# Nanobody variants against CheW

A glutamate sits on a strand of the chemotaxis protein CheW from Spongiibacteraceae, placing a negative charge beside a patch of valine and leucine side chains. This surface was the target for a series of nanobody variants. All structures and binding effects described here were predicted by a model, and none was measured at the bench.

Target sequence: MSHADIMAGSNAESDSKQYLTFYLNGEEYGVEILRVQGIQGWDTVTPIPHSPEYILGVMNLRGAIVPIIDLRKRFNMPDMDIGKTTVIIVVKTHNDGESRTIGMVTDAVSEVYSIDENALQPLPDFGGSVSSEFVKGLSTIEDKMLILLDIDRLLDIRDKLAPNSQSSAA

Starting nanobody: EVQLVESGGGLVQPGRSLTLSCAASGFTLSGLLLGWYRQAPGKQRELVAAIIKGGTIYADSVKGRFTISRDNAKNSIYLQMNSLRPEDTALYYCAALDGKRAPSYWGQGTQVTVSS

Modelled complex:
Amino acid sequence: MSHADIMAGSNAESDSKQYLTFYLNGEEYGVEILRVQGIQGWDTVTPIPHSPEYILGVMNLRGAIVPIIDLRKRFNMPDMDIGKTTVIIVVKTHNDGESRTIGMVTDAVSEVYSIDENALQPLPDFGGSVSSEFVKGLSTIEDKMLILLDIDRLLDIRDKLAPNSQSSAA
Amino acid sequence: EVQLVESGGGLVQPGRSLTLSCAASGFTLSGLLLGWYRQAPGKQRELVAAIIKGGTIYADSVKGRFTISRDNAKNSIYLQMNSLRPEDTALYYCAALDGKRAPSYWGQGTQVTVSS
Repeated sequence: MSHADIMAGSNAESDSKQYLTFYLNGEEYGVEILRVQGIQGWDTVTPIPHSPEYILGVMNLRGAIVPIIDLRKRFNMPDMDIGKTTVIIVVKTHNDGESRTIGMVTDAVSEVYSIDENALQPLPDFGGSVSSEFVKGLSTIEDKMLILLDIDRLLDIRDKLAPNSQSSAA
Repeated sequence: EVQLVESGGGLVQPGRSLTLSCAASGFTLSGLLLGWYRQAPGKQRELVAAIIKGGTIYADSVKGRFTISRDNAKNSIYLQMNSLRPEDTALYYCAALDGKRAPSYWGQGTQVTVSS
């Protein structure tokens, strides 16, 4: 049996993934749906002293203390008041064998798409607000551009929190 | 009034099957994601199976054993769980994410316990 058969089967089944998309400042972004642990409406956020301004604080989500990240601030986008469409997308991240649950504040949830990860385009080099290190790639669907995020890199806040805010996975 | 109500949980032996049901009232089941989450004691909630535009998705741990389906006439979704294992023991929640600003709708959960 040829090596081509093995590689073809592996590529065909492992590279299509589903993404939940959302809006930030008029652009559409995506995260892997299997990483999504829930979608939450806006609620009271308790600030964390001496944290970066894009870390709004923590929220109690059914007994779990979850850090809340303002993605507009993370990407240096214009601020926007919390609106009727504002949602917090709760995701699981993985870094160095550890998992964290983190909420991302977004302008609105949009759609779920199946994306062929073999067909992703690289982020063009221009000094935009979204750093390429936080992007898996771009996908064009229905004449729209989707910016697919690498949430493990984007939401790596391990060294940005107060010392007693270590792992929430415990 | 908007509600999602799960049913069909219970105690079953390993290797057996169970069907969970989730009925919606006060709204028509529609949206970006209609699905089942589960949470085992001491663990984070995780997505198990969902119906989305263009198909169904499954967590790797249940793929091939669980099947999600939908009955629009009954305004319900179902989770057929075959070849159950002790690690499937969890509180199973039904959820509907409608893609608007409004909060997701969640049920109260139905317990599934797989043990001898």

Residues are numbered sequentially along each chain, without an antibody scheme. At the start, the binder's CDR1 laid Leu32 against target Glu111 and Leu33 against target Ile33. CDR2 met target Gln18 and Val112, CDR3 reached target Ile39, Lys84 and Thr85, and the framework added further contacts. Each round mutated the parent sequence, meaning the best design up to that point.

## Round 1: Leu32Ile + Ile52Leu + Ile57Gly + Tyr58Trp

This combination came out behind in the prediction and was dropped. It altered three aliphatic CDR1 and CDR2 side chains that had rested on target Glu111, Gln18 and Val112, plus a tyrosine grazing target Leu34. No reliable pose emerged, and no single mutation could be blamed.

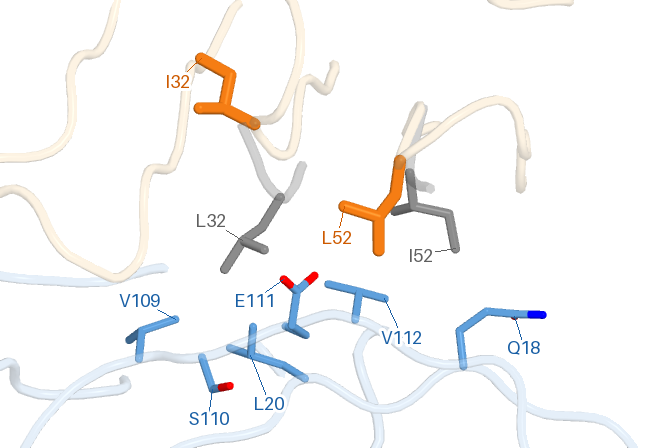
Ile52Leu and Leu32Ile are overlaid on the earlier pose, with old side chains gray, new ones orange and target residues, including Gln18, Glu111 and Val112, blue. Dashes in these pictures mark polar contacts in a single prediction; the text follows the consensus of the predictions, so the two can differ.

## Round 2: Ile52Tyr

With Ile52Tyr, the modelled interaction got weaker, so the parent sequence stayed. The CDR2 isoleucine had lain against target Gln18 and Val112. The variant could not be placed confidently, leaving the tyrosine's contacts unknown.

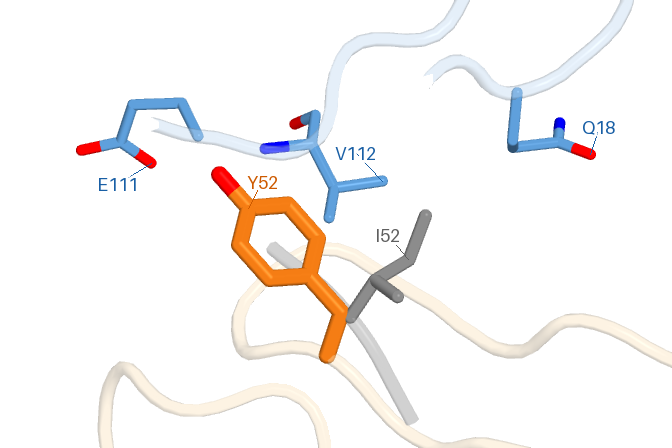
Ile52Tyr is overlaid on the earlier pose beside target Gln18, Glu111 and Val112.

## Round 3: Gly99Leu

Gly99Leu made the modelled interface deteriorate and was not kept. The CDR3 glycine had only brushed target Val109 and Ser110, and the new pose was too uncertain to explain the loss.

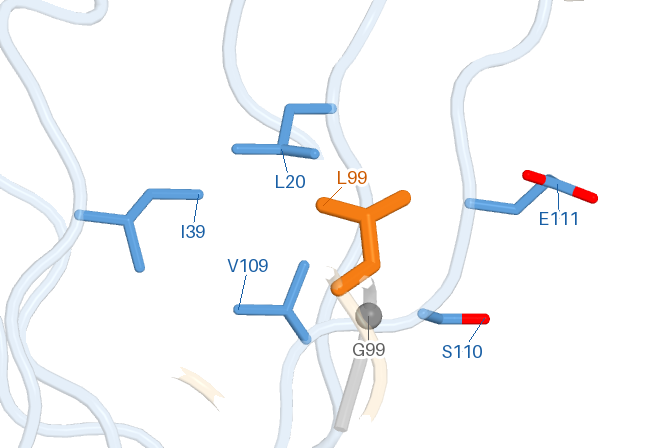
Gly99Leu is shown near target Leu20, Val109 and Ser110.

## Round 4: Ile52Tyr + Gly99Leu + Ser104Asp

Together, these mutations came out far ahead in the prediction and gave the new parent sequence. In a shifted pose, binder Tyr52 hydrogen-bonded to target Glu111, while Leu99 settled against target Leu20, Val109 and Glu111. In CDR3, Asp104 kept the serine's hydrogen bond to the target Ile39 backbone and added a salt bridge to target Arg62. Binder Lys53 also paired with target Glu111, and binder Arg45 gained a backbone hydrogen bond to target Lys92.

Two of these mutations had lost individually, so their value probably depended on one another or on the shifted pose. Ser104Asp was never tested alone.

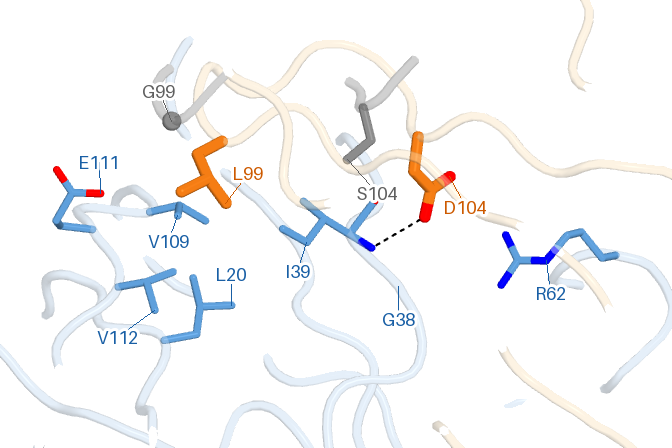
Gly99Leu and Ser104Asp appear with target Leu20, Ile39, Arg62 and Val109.

## Round 5: Ile57Asn

The modelled interface improved with Ile57Asn, which was carried forward. This CDR2 position retained its contacts with target Gln18, Ile33 and Leu34 and gained hydrogen bonds to that glutamine's backbone and side chain. An amide apparently suited this partly polar spot better than a hydrocarbon.

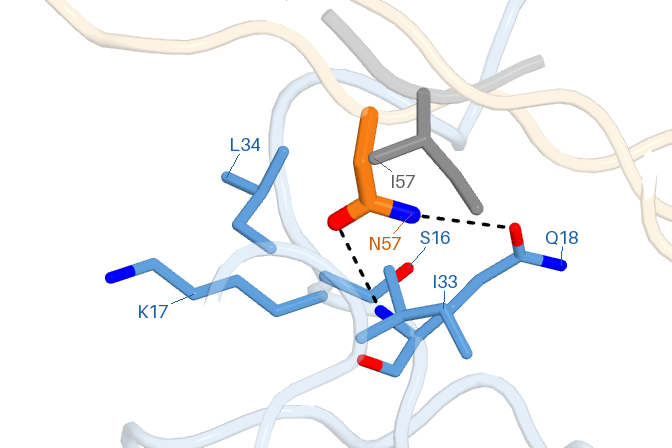
Ile57Asn is shown beside target Gln18, Ile33 and Leu34.

## Round 6: Asn57Gln + Leu99Val + Arg101Leu + Pro103Val

The modelled interaction got much stronger with this set, which became the parent sequence. Binder Gln57 lost the asparagine's hydrogen bonds but reached target Lys17, while the smaller Val99 kept only target Leu20 and Val109. In CDR3, position 101 had no stable contact before or after, Val103 grazed target Ile39, and the unchanged Ala102 gained contact with target Val87. These modest differences did not readily explain so large a gain.

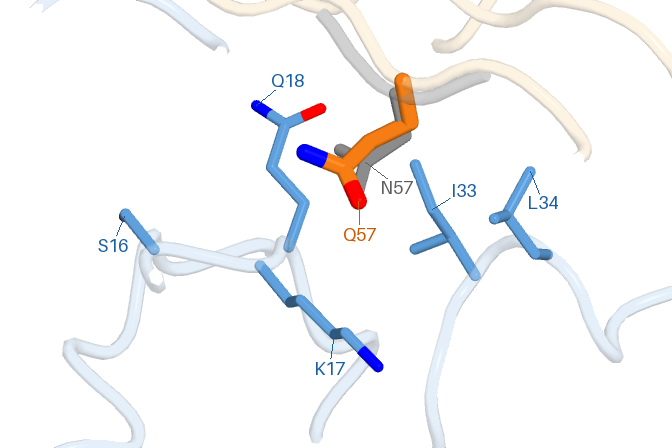
Asn57Gln appears with target Lys17, Gln18, Ile33 and Leu34.

## Round 7: Thr56Ile

Thr56Ile finished about level in the prediction and was not adopted. The CDR2 threonine had skimmed target Gln18, whereas isoleucine lay against target Met7 and Gly9. Binder Ile51, Tyr58 and Arg70 also engaged this N-terminal stretch, without evident benefit.

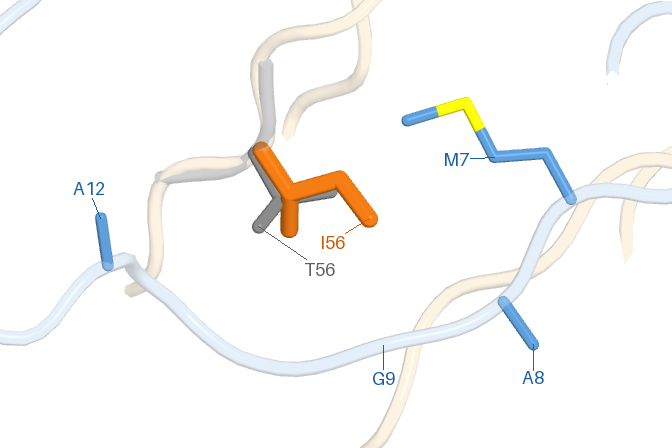
Thr56Ile is shown near target Met7, Ala8 and Gly9.

## Round 8: Lys53Asn + Gln57Asn + Val99Leu + Val103Leu

These mutations left the modelled interaction about as strong as before, and the parent sequence stood. Binder Asn53 gave up the salt bridge to target Glu111, while Asn57 regained hydrogen bonds to target Gln18, possibly in compensation. Both leucines touched the same residues as the valines had.

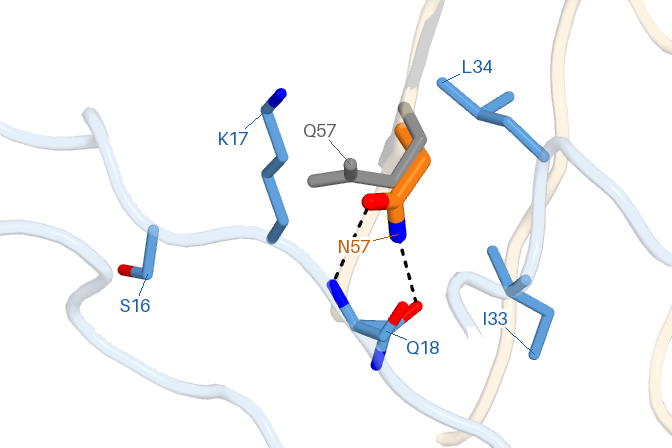
Gln57Asn is drawn with target Lys17, Gln18 and Leu34.

## Round 9: Ala50Asp + Ala59Ile + Val99Ile + Asp104Pro

This variant fell far behind in the prediction and was discarded. The two CDR2 alanines had lightly touched target Ile33 and Leu34, and Val99 had rested on target Leu20 and Val109. Proline could not reproduce the aspartate's salt bridge to target Arg62, but without a dependable pose the cause remained open.

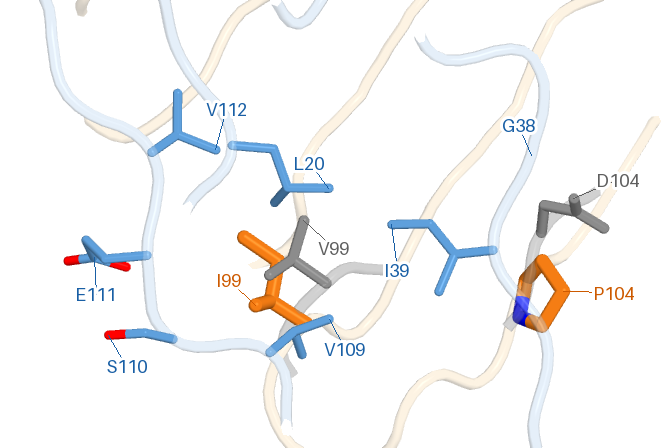
Val99Ile and Asp104Pro appear with target Leu20, Ile39 and Val109.

## Round 10: Gln57Asn

Gln57Asn alone left the modelled interface about as good as it was, so glutamine stayed. Asparagine exchanged contact with target Lys17 for hydrogen bonds to target Gln18. The two amides seemed interchangeable, suggesting that the gain in round 6 came from its CDR3 mutations.

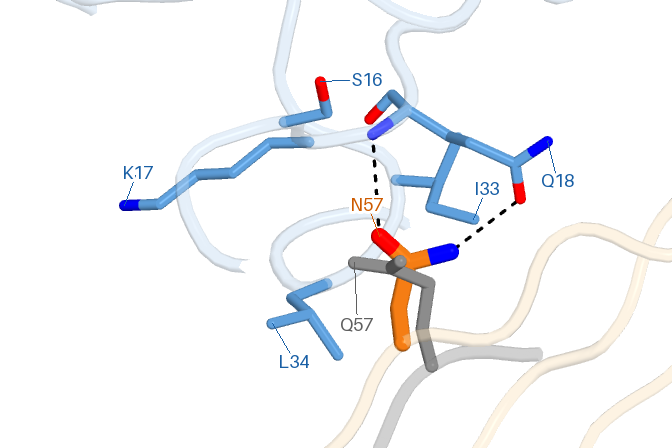
Gln57Asn is shown among target Lys17, Gln18, Ile33 and Leu34.

## Round 11: Tyr52Phe + Leu97Ile + Ala102Pro + Asp104Thr

The modelled interface deteriorated sharply under these mutations, and none was kept. Binder Phe52 lacked the hydroxyl that had bonded to target Glu111, and the Lys53 salt bridge vanished too. Binder Thr104 held the target Ile39 backbone but lost target Arg62. Binder Ile97 lost target Gly38, while Pro102 added contact with target Ile39. The missing polar links were a plausible cause, although none was isolated.

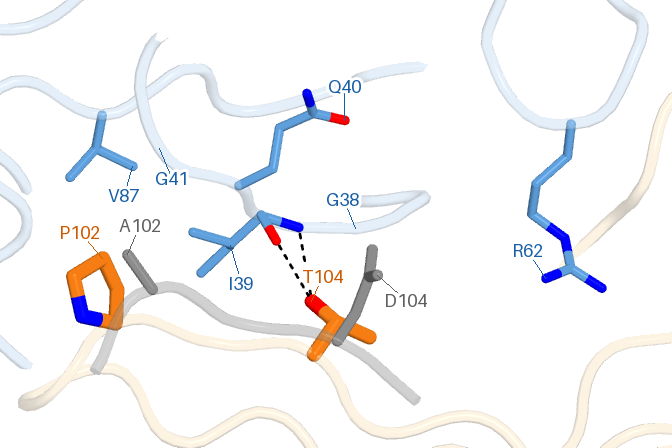
Ala102Pro and Asp104Thr are drawn with target Ile39, Arg62 and Val87.

## Round 12: Leu33Tyr

Leu33Tyr made the modelled interaction much weaker and was set aside. The larger CDR1 side chain kept target Ile33 and added target Leu34. However, binder Tyr52 and Lys53 lost their bonds to target Glu111, as did binder Arg45 to target Lys92. The ring probably disturbed the surrounding fit, and a new salt bridge from binder Lys100 to target Glu111 did not make up for it.

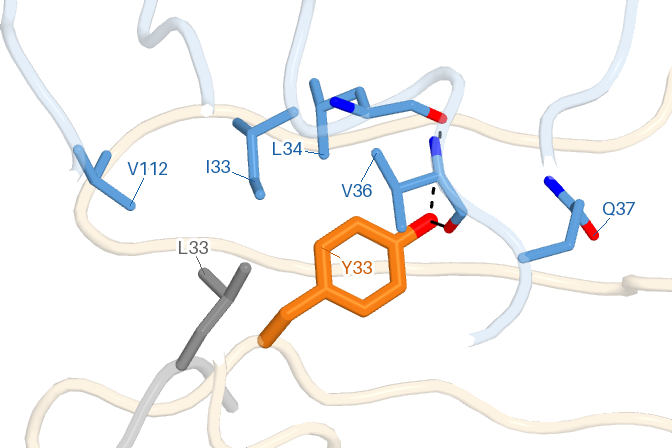
Leu33Tyr appears beside target Ile33, Leu34 and Val112.

## Round 13: Gln57Asp + Ala59Arg + Val99Asp + Ala102Phe

This set came out far behind the parent sequence in the prediction and yielded no trustworthy pose. It introduced three charges, including one where binder Val99 had met the hydrophobic target Leu20 and Val109, and put a bulky ring where Ala102 had met target Val87. Buried charge or crowding may have contributed.

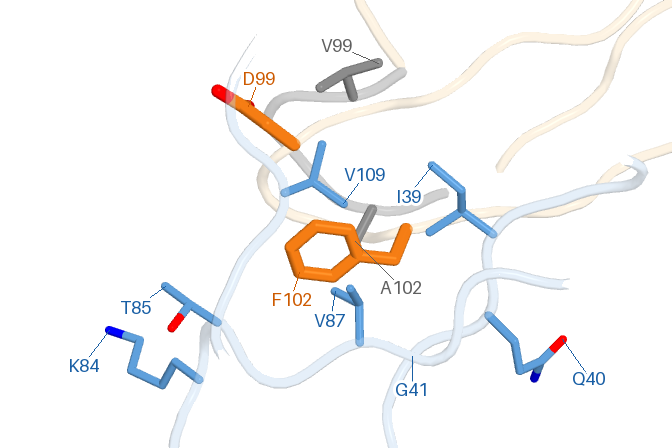
Ala102Phe and Val99Asp are shown with target Ile39, Val87 and Val109.

## Round 14: Tyr52Ala + Thr56Ile + Leu97Glu

With these three mutations the modelled interface deteriorated greatly, and the parent sequence was retained. Binder Ala52 still touched target Val112 but could not bond to Glu111 beside it, and Ile56 met target Ala8. Binder Glu97 lost target Gly38 and set a charge against target Ile39. Either the lost bond or that charge could have been costly.

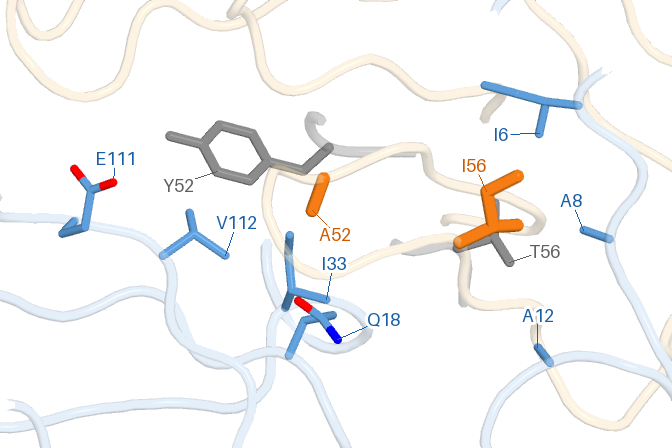
Tyr52Ala and Thr56Ile appear with target Ala8, Glu111 and Val112.

## Round 15: Leu29Ile + Gln57Asn + Val99Leu + Ala102Pro

The prediction put this variant roughly even with the parent sequence, which remained in place. CDR1 position 29 still made no lasting contact, Asn57 again bonded to target Gln18, and Leu99 kept the valine's partners. Binder Pro102 reached target Ile39 as well as Val87, with no net advantage for the set.

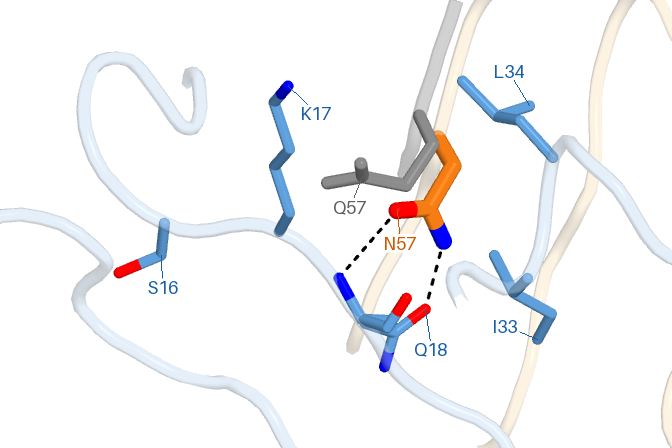
Gln57Asn is drawn near target Gln18, Ile33 and Leu34.

## Round 16: Leu97Gln

The modelled interaction got far weaker with Leu97Gln, which was rejected. Leucine had covered target Gly38 and Ile39, whereas glutamine kept only the latter. Packing also disappeared between binder Leu33 and target Ile33, and between binder Asp104 and target Ile39. This single mutation suggested that the strand needed a nonpolar partner here.

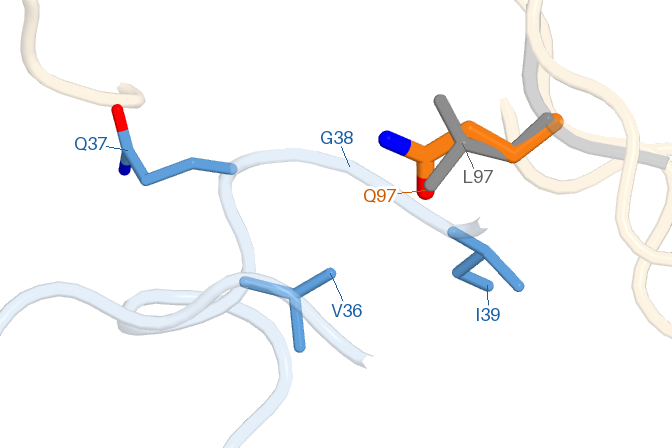
Leu97Gln is shown against target Gln37, Gly38 and Ile39.

## Round 17: Lys53Asn + Gln57Leu + Ala102Leu + Asp104Ile

This combination came out behind in the prediction and was not carried forward. The binder adopted a different pose, with Leu57 touching only target Leu34 and Leu102 lying on target Ile39 and Val109. Binder positions 53 and 104 lost their salt bridges to target Glu111 and Arg62, which the new hydrophobic contacts apparently could not replace.

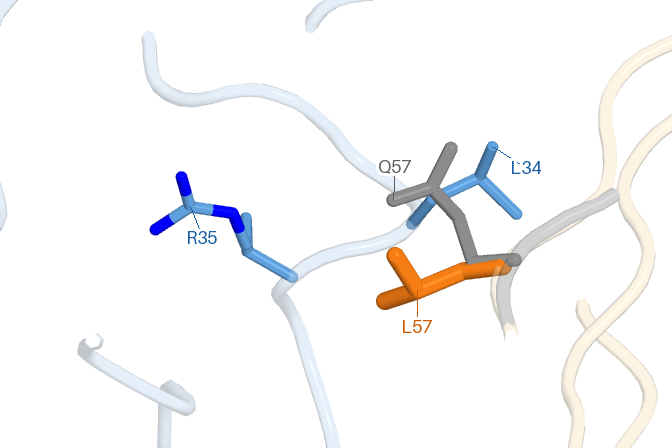
Gln57Leu appears near target Leu34 and Arg35, with the old binder overlaid on the new pose.

## Ile52Tyr + Ile57Gln + Gly99Val + Arg101Leu + Pro103Val + Ser104Asp

The best design overall came from round 6 and carried these six mutations. It finished far ahead of the start in the prediction, with a confidently modelled interface.

Final nanobody: EVQLVESGGGLVQPGRSLTLSCAASGFTLSGLLLGWYRQAPGKQRELVAAIYKGGTQYADSVKGRFTISRDNAKNSIYLQMNSLRPEDTALYYCAALDVKLAVDYWGQGTQVTVSS

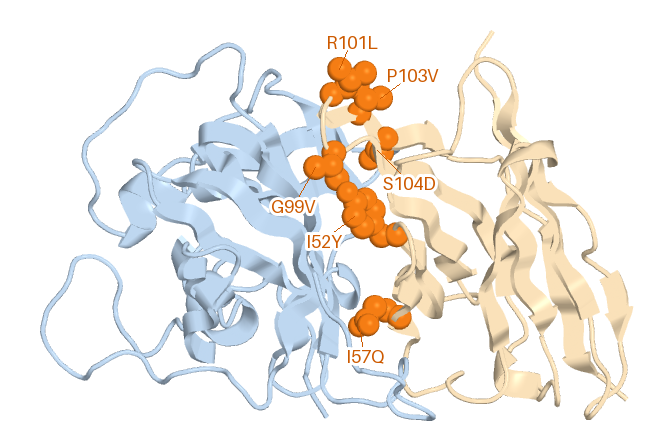
The whole final complex shows the target in pale blue, the binder in pale orange and the side chains that differ from the start as orange spheres.

## What CheW wanted from a binder

The predictions favored hydrophobic packing combined with two polar anchors. At one anchor, binder Tyr52 and Lys53 offered a hydroxyl and a positive charge to target Glu111, although the lysine was dispensable in one combination. At the other, the acidic binder Asp104 engaged target Arg62 and the target Ile39 backbone. The evidence for both came largely from combined mutations.

Elsewhere on the binder, the models preferred leucine at 97 against target Gly38 and Ile39, valine or leucine at 99 against target Leu20 and Val109 once the anchors were present, and either amide at 57 beside target Gln18. They disfavored a bulky tyrosine at binder position 33, polar residues at 97, and combinations that removed Tyr52 or Asp104. Extra contacts with the target's N-terminal stretch brought no predicted gain.